# Reshaping a nanobody against an archaeal phosphoesterase

The target is a phosphoesterase from unclassified Theionarchaea, possibly just one domain of the protein. The site is a surface formed mainly by beta strands and neighbouring loops, and the binder is a 125-residue nanobody.

Target sequence: MLIGIIADTHDRLRVVEKALSLFKEKDITTVLHAGDFISPFVIPLFKDFHMYGTFGNNDGEKKGLLTKCNDIKATIQEYFCEVHLDNVDIAVTHGHIPSLLELLVNSHLYHVVVTGHTHSPEIKEGNPTMINPGECCGYLSSRCTVAIFDTQKRKGEIIEVI

Starting nanobody: QVQLVETGGGLVQTGGSLRLSCKASGRTSSILIMGWFRQAPGKERDFVAKIDQFGVSTTYADSVKGRFTISRDNASNMVYLLMNNLKPEDTAVYYCAAGSEFLFLRESADAFDYWGQGTQVTVSS

In silico complex, binder last:
Amino acid sequence: MLIGIIADTHDRLRVVEKALSLFKEKDITTVLHAGDFISPFVIPLFKDFHMYGTFGNNDGEKKGLLTKCNDIKATIQEYFCEVHLDNVDIAVTHGHIPSLLELLVNSHLYHVVVTGHTHSPEIKEGNPTMINPGECCGYLSSRCTVAIFDTQKRKGEIIEVI
Amino acid sequence: QVQLVETGGGLVQTGGSLRLSCKASGRTSSILIMGWFRQAPGKERDFVAKIDQFGVSTTYADSVKGRFTISRDNASNMVYLLMNNLKPEDTAVYYCAAGSEFLFLRESADAFDYWGQGTQVTVSS
Repeated sequence: MLIGIIADTHDRLRVVEKALSLFKEKDITTVLHAGDFISPFVIPLFKDFHMYGTFGNNDGEKKGLLTKCNDIKATIQEYFCEVHLDNVDIAVTHGHIPSLLELLVNSHLYHVVVTGHTHSPEIKEGNPTMINPGECCGYLSSRCTVAIFDTQKRKGEIIEVI
Repeated sequence: QVQLVETGGGLVQTGGSLRLSCKASGRTSSILIMGWFRQAPGKERDFVAKIDQFGVSTTYADSVKGRFTISRDNASNMVYLLMNNLKPEDTAVYYCAAGSEFLFLRESADAFDYWGQGTQVTVSS
């Protein structure tokens, strides 16, 4: 299946809407969000997706985010989450806690580790494959990016939203 | 406030198959995870499988990987366990479980708030 990967949305709702429209055009129903939402207002945009997420370092309104996730049955985990899809084991963490990221990578429990935080898109194939979708918001890099991952081919791709 | 009812247990020969069903009723909107545990006589409850609220992310105990399949039908609030290539060591009471918290790293019974009464599965030689 194809999985959508998004991070660092930073309340830029109109770009998030465009990113999610791109995912819908590709028949993507599962989305991984690697953190920095920021406010609860972004969560309802994901109502038509199966969203799995984790908090980033700028996610201060955690109670509001969790409440909105419950409304759409999405999940957000404090430090990282793991997802098991099509025999692919995936960890999602924001990346602002370096010792946690190092532990997940060196555990060799995951085929894929998804991160955000750096606002710089990168796919590094390996054991695990590392995917950073870049920033959806575009505020720091002037690029609005997301990623797509094919669980059958075990291949990722960075996509420009704008 | 959540009730879980298991069906589909019974007696089966080694190499055979069974499908267990679990119906959830009551305040099910808060359930984020459902799963199966089993308990042989004189042993603790062991994790078998779990499935998330979307029916997409699944986890299996090593002893059942490749033989058992967990699935769900959200429209009917049903969770299923298809058990293939059954062995005598699979003999146990099978319990359906449900939780309102999503704890992927925890395969402990403590992660689940609600439990069914159990259904007996017996695998004969």

Residues are numbered sequentially along each chain, without an antibody scheme. Every structure and every effect on binding described here is computed, and none is measured.

Initially, the binder's CDR2 loop meets the target's His50, Tyr52, Lys73, His84 and Leu85, while CDR3 reaches the target's Thr75 and Gln77. Each step mutates the running best, at first the starting design, and is compared with it. Residues belong to the binder unless assigned to the target.

## Step 1: phenylalanine in place of Asp52, tryptophan in place of Phe102

Asp52 hydrogen-bonds to the target's Tyr52. Phe102 rests on the target's Thr75, its backbone bonding to the target's Gln77. How do two larger side chains fare?

Result: Predicted affinity decreases, and both mutations are dropped. The model finds no reliable pose. Losing aspartate's hydrogen bond or crowding position 102 could be responsible.

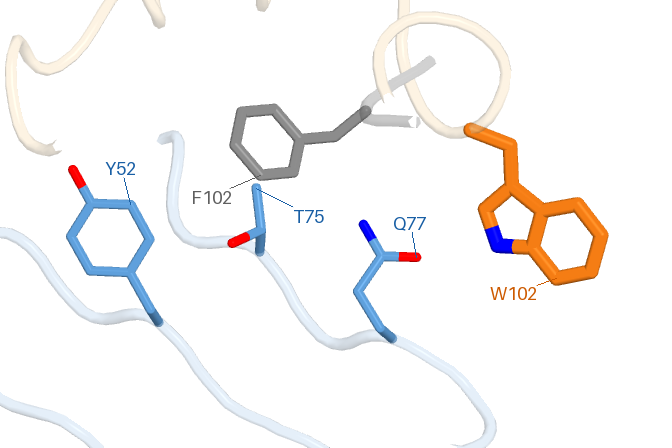
Tryptophan in place of Phe102, overlaid near the target's Tyr52, Thr75 and Gln77, with the old side chain gray, the new orange and target residues blue. The close-ups each come from a single predicted structure, whose polar contacts are dashed; the description keeps to bonds found in a majority of the models.

## Step 2: arginine in place of Ser57, proline in place of Phe104

Ser57 hydrogen-bonds to the backbone of the target's His84, while Phe104 has no lasting contact. What follows from this pair?

Result: The variant scores below the running best and is set aside. Its placement is uncertain. Arginine may fit poorly, or proline, which lacks a backbone NH, may disturb CDR3.

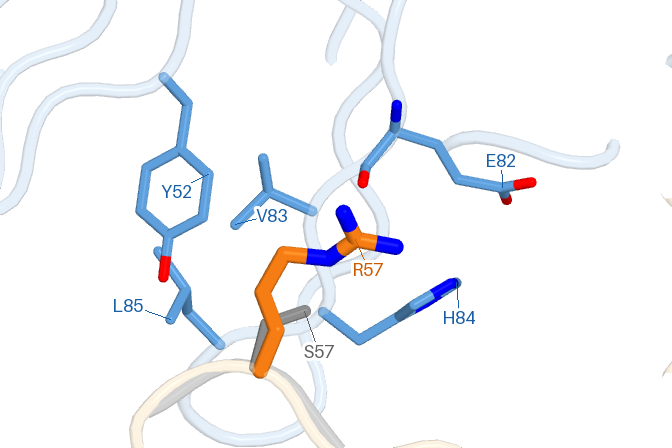
Arginine in place of Ser57, overlaid near the target's Val83, His84 and Leu85.

## Step 3: aspartate in place of Phe54

Phe54 lies against the target's His50, Tyr52 and Lys73. Can a carboxylate serve beside that lysine?

Result: The mutation is predicted to be damaging and is not kept. No dependable pose emerges, suggesting that the ring's broad packing matters more than a possible charge pair.

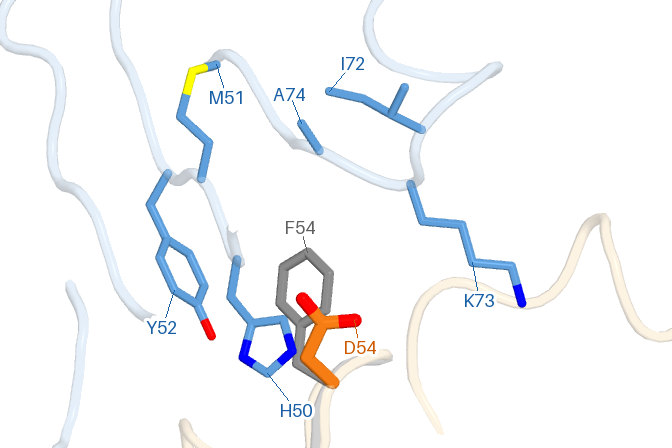
Aspartate in place of Phe54, overlaid near the target's His50, Tyr52 and Lys73.

## Step 4: histidine in place of Gln53, methionine in place of Phe102

Gln53 hydrogen-bonds to the backbone of the target's Lys73, and Phe102 contacts the target's Thr75 and Gln77. What happens when CDR2 gains a ring and CDR3 loses one?

Result: Predicted affinity increases, and this becomes the running best. His53 retains the bond and joins Leu32 against the target's Thr75. Met102 nestles among the target's Tyr52, Gln77, Cys81 and Val83, its backbone bonding to the target's Gln77 and Glu82. Flexible methionine may reach where a rigid ring cannot, though neither mutation is tested alone.

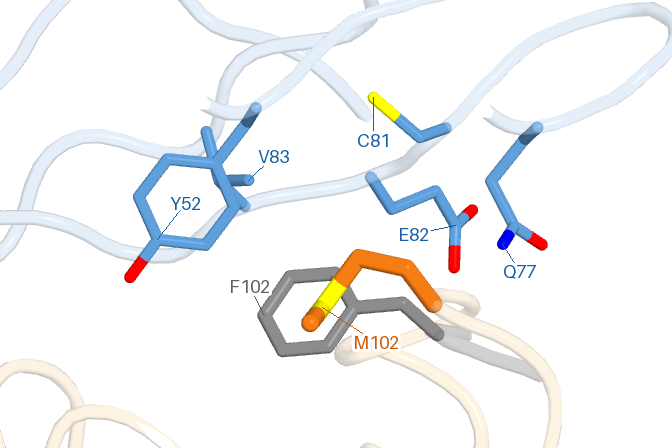
Methionine in place of Phe102, overlaid among the target's Tyr52, Gln77, Cys81 and Val83.

## Step 5: histidine in place of Leu32, tyrosine in place of His53

Both original residues touch the target's Thr75, and His53 also bonds to the target's Lys73 backbone. Do these rings suit that patch?

Result: The pair is expected to reduce affinity and is discarded. His32 gains a hydrogen bond to the threonine, but Tyr53 merely leans on the lysine. The lost backbone bond may outweigh the gain.

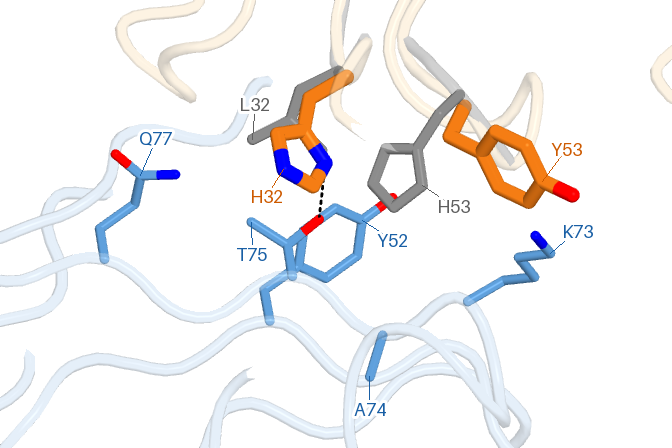
Tyrosine in place of His53 and histidine in place of Leu32, near the target's Lys73 and Thr75.

## Step 6: glutamine in place of His53, serine in place of Glu101

His53 contacts the target's Lys73 and Thr75, while Glu101 grazes the target's Gln77. How does the original glutamine compare now?

Result: By the model, this variant is less likely to bind, so the running best stands. Gln53 hydrogen-bonds to both of histidine's partners, and Ser101 makes no stable contact. However, Leu32 leaves the target's Thr75 and Met102 leaves the target's Tyr52. That lost packing may explain the decline.

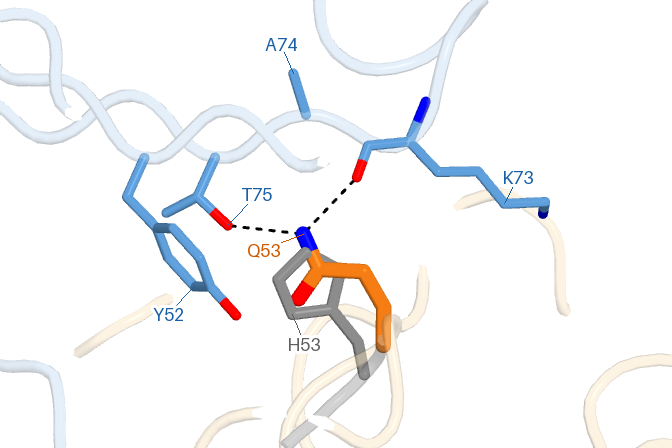
Glutamine in place of His53, near the target's Lys73 and Thr75.

## Step 7: lysine in place of Leu103

Leu103 sits against the target's Phe80 and Glu82. What does a positive charge do here?

Result: The mutation is predicted to be tolerated, but is not adopted. Lys103 still touches the phenylalanine and bonds to its backbone, while losing the glutamate contact. These changes plausibly cancel.

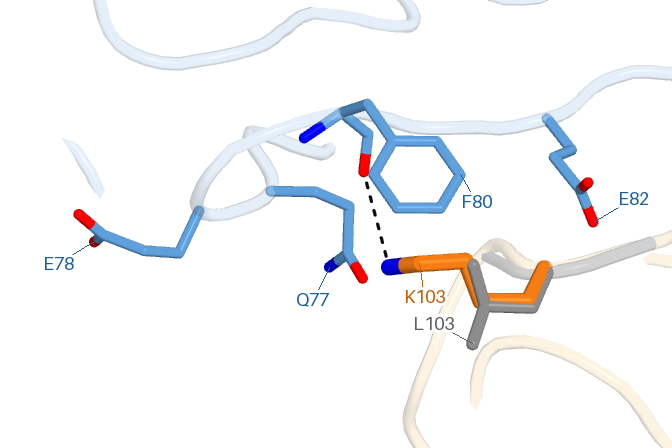
Lysine in place of Leu103, near the target's Phe80 and Glu82.

## Step 8: lysine in place of Ser100

Ser100 only brushes the target's Gln77. Does a longer reach matter?

Result: Predicted affinity is essentially unchanged, and serine stays. Lys100 makes the same faint contact, so it probably lies at the interface's edge.

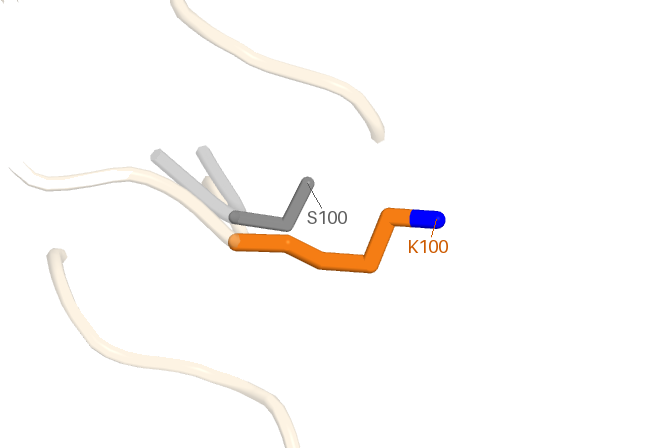
Lysine in place of Ser100, with no target residue close enough to draw.

## Step 9: tyrosine in place of Thr58, alanine in place of Leu103

Thr58 skims the target's His84, and Leu103 covers the target's Phe80 and Glu82. What comes of enlarging one and trimming the other?

Result: The variant scores far below the running best and is dropped. No credible pose is found. Alanine may be too short to pack as leucine and lysine do, or tyrosine may disrupt CDR2.

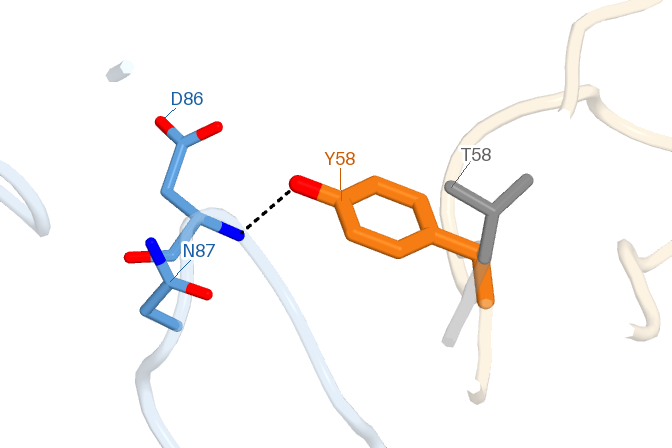
Tyrosine in place of Thr58, near the target's Asp86 and Asn87.

## Step 10: arginine in place of Ser29, leucine in place of Phe54

Ser29, in CDR1, lightly touches the target's Asn70. Phe54 spans the target's His50, Tyr52 and Lys73. Can an aliphatic side chain stand in for the ring?

Result: Predicted affinity decreases sharply, and neither mutation is retained. The model cannot place the binder with confidence. Leucine may match this surface poorly, although arginine could share the blame.

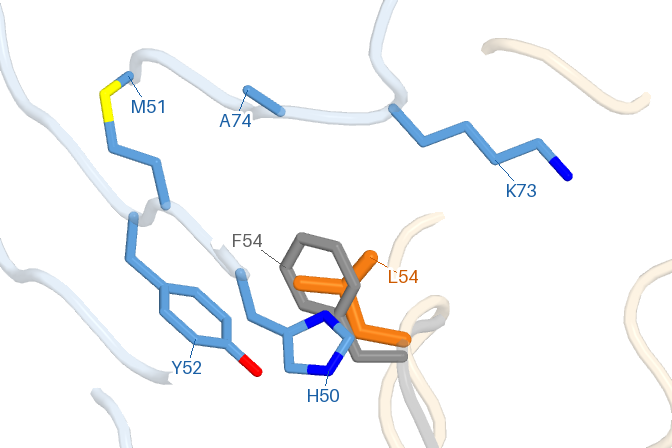
Leucine in place of Phe54, near the target's His50, Tyr52 and Lys73.

## Step 11: phenylalanine in place of Leu32, alanine in place of Ser100

Leu32 rests on the target's Thr75, and Ser100 scarcely reaches the target's Gln77. How does the interface respond?

Result: The variant scores about level with the running best, which stays. Phe32 grazes the target's Asn70, Ala74, Thr75 and Gln77, and Ala100 has no persistent contact. His53 now hydrogen-bonds to the threonine and Met102 packs against it, perhaps compensating for leucine.

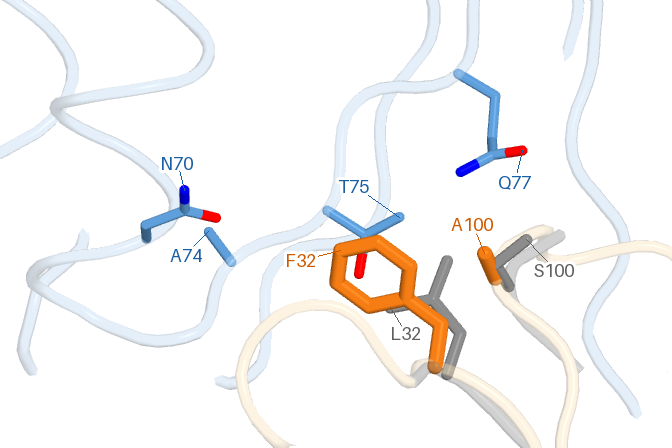
Phenylalanine in place of Leu32 and alanine in place of Ser100, with the target's Asn70, Thr75 and Gln77.

## Step 12: tyrosine in place of Ser57, serine in place of Leu105

Ser57 bonds to the target's His84 backbone. Leu105 lies against the target's Glu82, Asp89, Leu109 and Tyr110, its backbone bonding to that glutamate. What does shifting bulk between loops do?

Result: The pair is predicted to be severely damaging and is discarded. Without a trustworthy pose, the cause is open: tyrosine may be too bulky, or serine may give up too much packing.

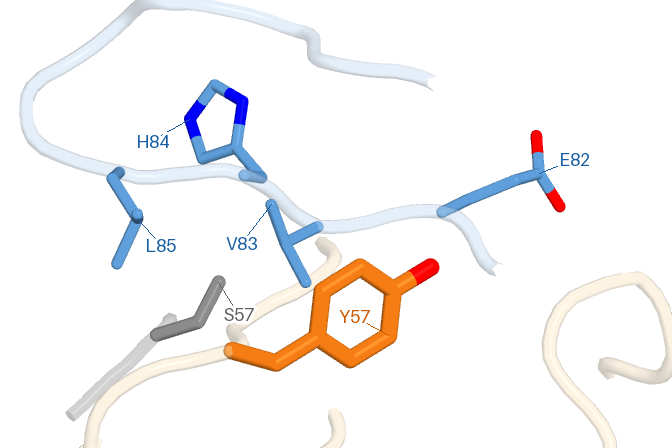
Tyrosine in place of Ser57, near the target's Val83, His84 and Leu85.

## Step 13: isoleucine in place of Phe54, tyrosine in place of Leu103

Phe54 contacts the target's His50, Tyr52 and Lys73, and Leu103 the target's Phe80 and Glu82. Are aromatic and branched side chains interchangeable here?

Result: By the model, binding becomes less likely, so both originals stay. Ile54 keeps those partners and adds the target's Ala74 and Thr75, while Tyr103 holds only the phenylalanine. Hydrogen bonds from His53 to the target's Lys73 and from Met102 to the target's Gln77 disappear, suggesting poorer seating overall.

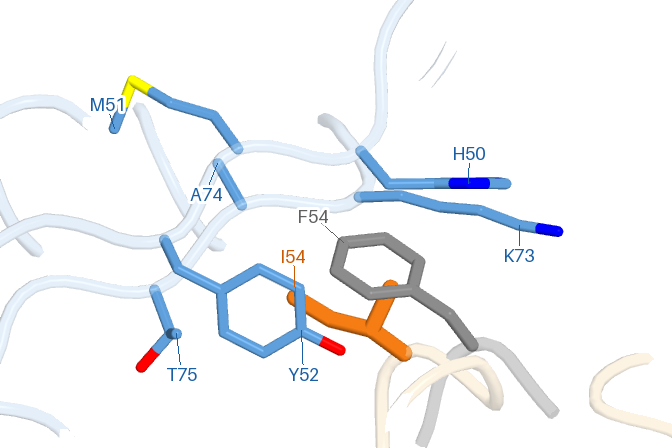
Isoleucine in place of Phe54, near the target's His50, Tyr52, Lys73 and Thr75.

## Step 14: tryptophan in place of Ser100, histidine in place of Phe104

Ser100 is at the fringe of the target's Gln77, and Phe104 now rests on the target's Glu82 and His84. What do these rings offer?

Result: They are expected to reduce affinity and are not kept. Trp100 finds no regular partner, His104 just grazes the glutamate, and Met102 loses its bond to the target's Gln77. CDR3 may sit less snugly.

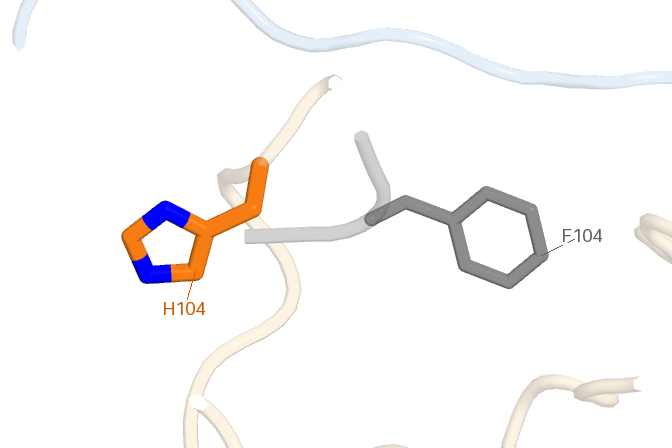
Histidine in place of Phe104 in an overlay, with no target residue close enough to draw.

## Step 15: leucine in place of Thr59

Thr59 makes glancing contact with the target's His84. Does a nonpolar replacement matter?

Result: The mutation is predicted to be advantageous and enters the running best. Leu59 has no consistent target contact in this model, so contacts do not explain the gain.

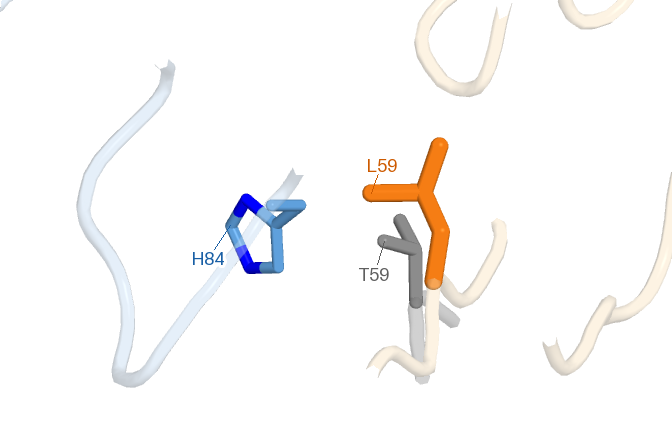
Leucine in place of Thr59, near the target's His84.

## Step 16: lysine in place of Met102, glutamine in place of Leu105

Met102 packs against the target's Tyr52, Gln77 and Cys81, and Leu105 against the target's Glu82, Asp89 and Tyr110. Both backbones bond to that glutamate. How do polar replacements fare?

Result: Predicted affinity holds roughly steady, and the running best is retained. Neither new residue keeps a stable contact, and the binder shifts. Thr58 pairs with the target's His84 backbone, Phe104 meets the target's Phe80 and Arg106 meets the target's Glu82. This different arrangement may offset the losses.

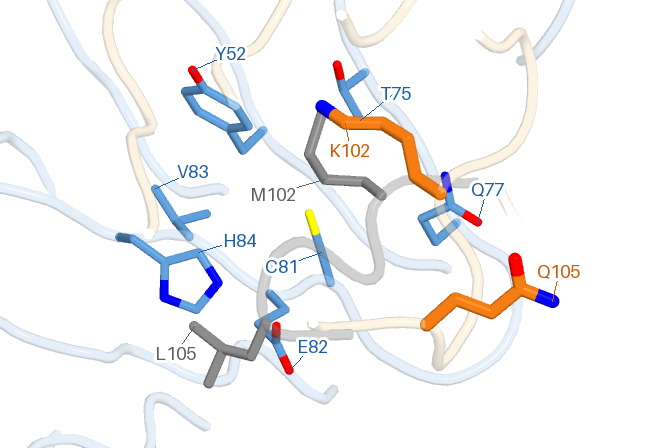
Lysine in place of Met102 and glutamine in place of Leu105, near the target's Tyr52, Gln77 and Glu82.

## Step 17: methionine in place of Ser57, arginine in place of Glu107

Ser57 hydrogen-bonds to the target's His84 backbone, while Glu107 has no lasting contact. What do a longer side chain and a charge reversal bring?

Result: Predicted affinity increases greatly, and both mutations are kept. Met57 trades the bond for packing against the target's Tyr52, Val83, His84 and Leu85. A flexible, uncharged chain may suit this largely hydrophobic patch better than the arginine and tyrosine tried earlier. Arg107 remains out of steady contact, but an electrostatic contribution cannot be excluded.

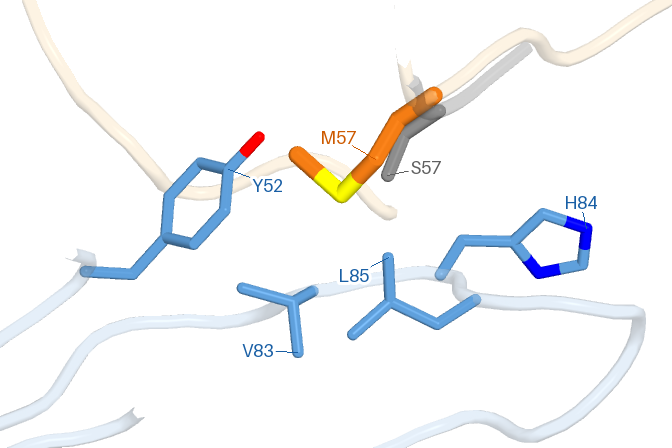
Methionine in place of Ser57, against the target's Tyr52, Val83, His84 and Leu85.

## The final design

The overall best carries His53, Met57, Leu59, Met102 and Arg107. It scores far above the starting design, with a confidently predicted interface in which Leu59 does pack against the target's His84.

Final sequence: QVQLVETGGGLVQTGGSLRLSCKASGRTSSILIMGWFRQAPGKERDFVAKIDHFGVMTLYADSVKGRFTISRDNASNMVYLLMNNLKPEDTAVYYCAAGSEMLFLRRSADAFDYWGQGTQVTVSS

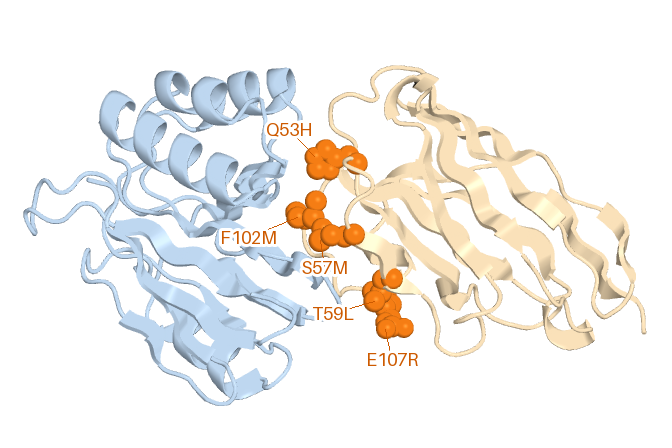
The final complex, with the target pale blue, the binder pale orange and side chains that differ from the start as orange spheres.

## What this target wants

In CDR2, the predictions favor Asp52 bonding to the target's Tyr52, His53 bonding to the target's Lys73 backbone, and an aromatic ring at 54. They also favor methionine at 57, over the target's Val83 and Leu85, and leucine at 59.

In CDR3, they favor methionine at 102, reaching the target's Tyr52 and Cys81, followed by hydrophobic Leu103, Phe104 and Leu105, with backbone hydrogen bonds to the target's Glu82. Lysine is tolerated at 100 and 103, and polar residues at 102 and 105 break even in a shifted pose.

The clearest thing to avoid is aspartate at 54. The predictions also disfavor aliphatic residues there, arginine or tyrosine at 57, very short side chains at 103 or 105, and proline or histidine at 104, though these warnings all come from paired mutations.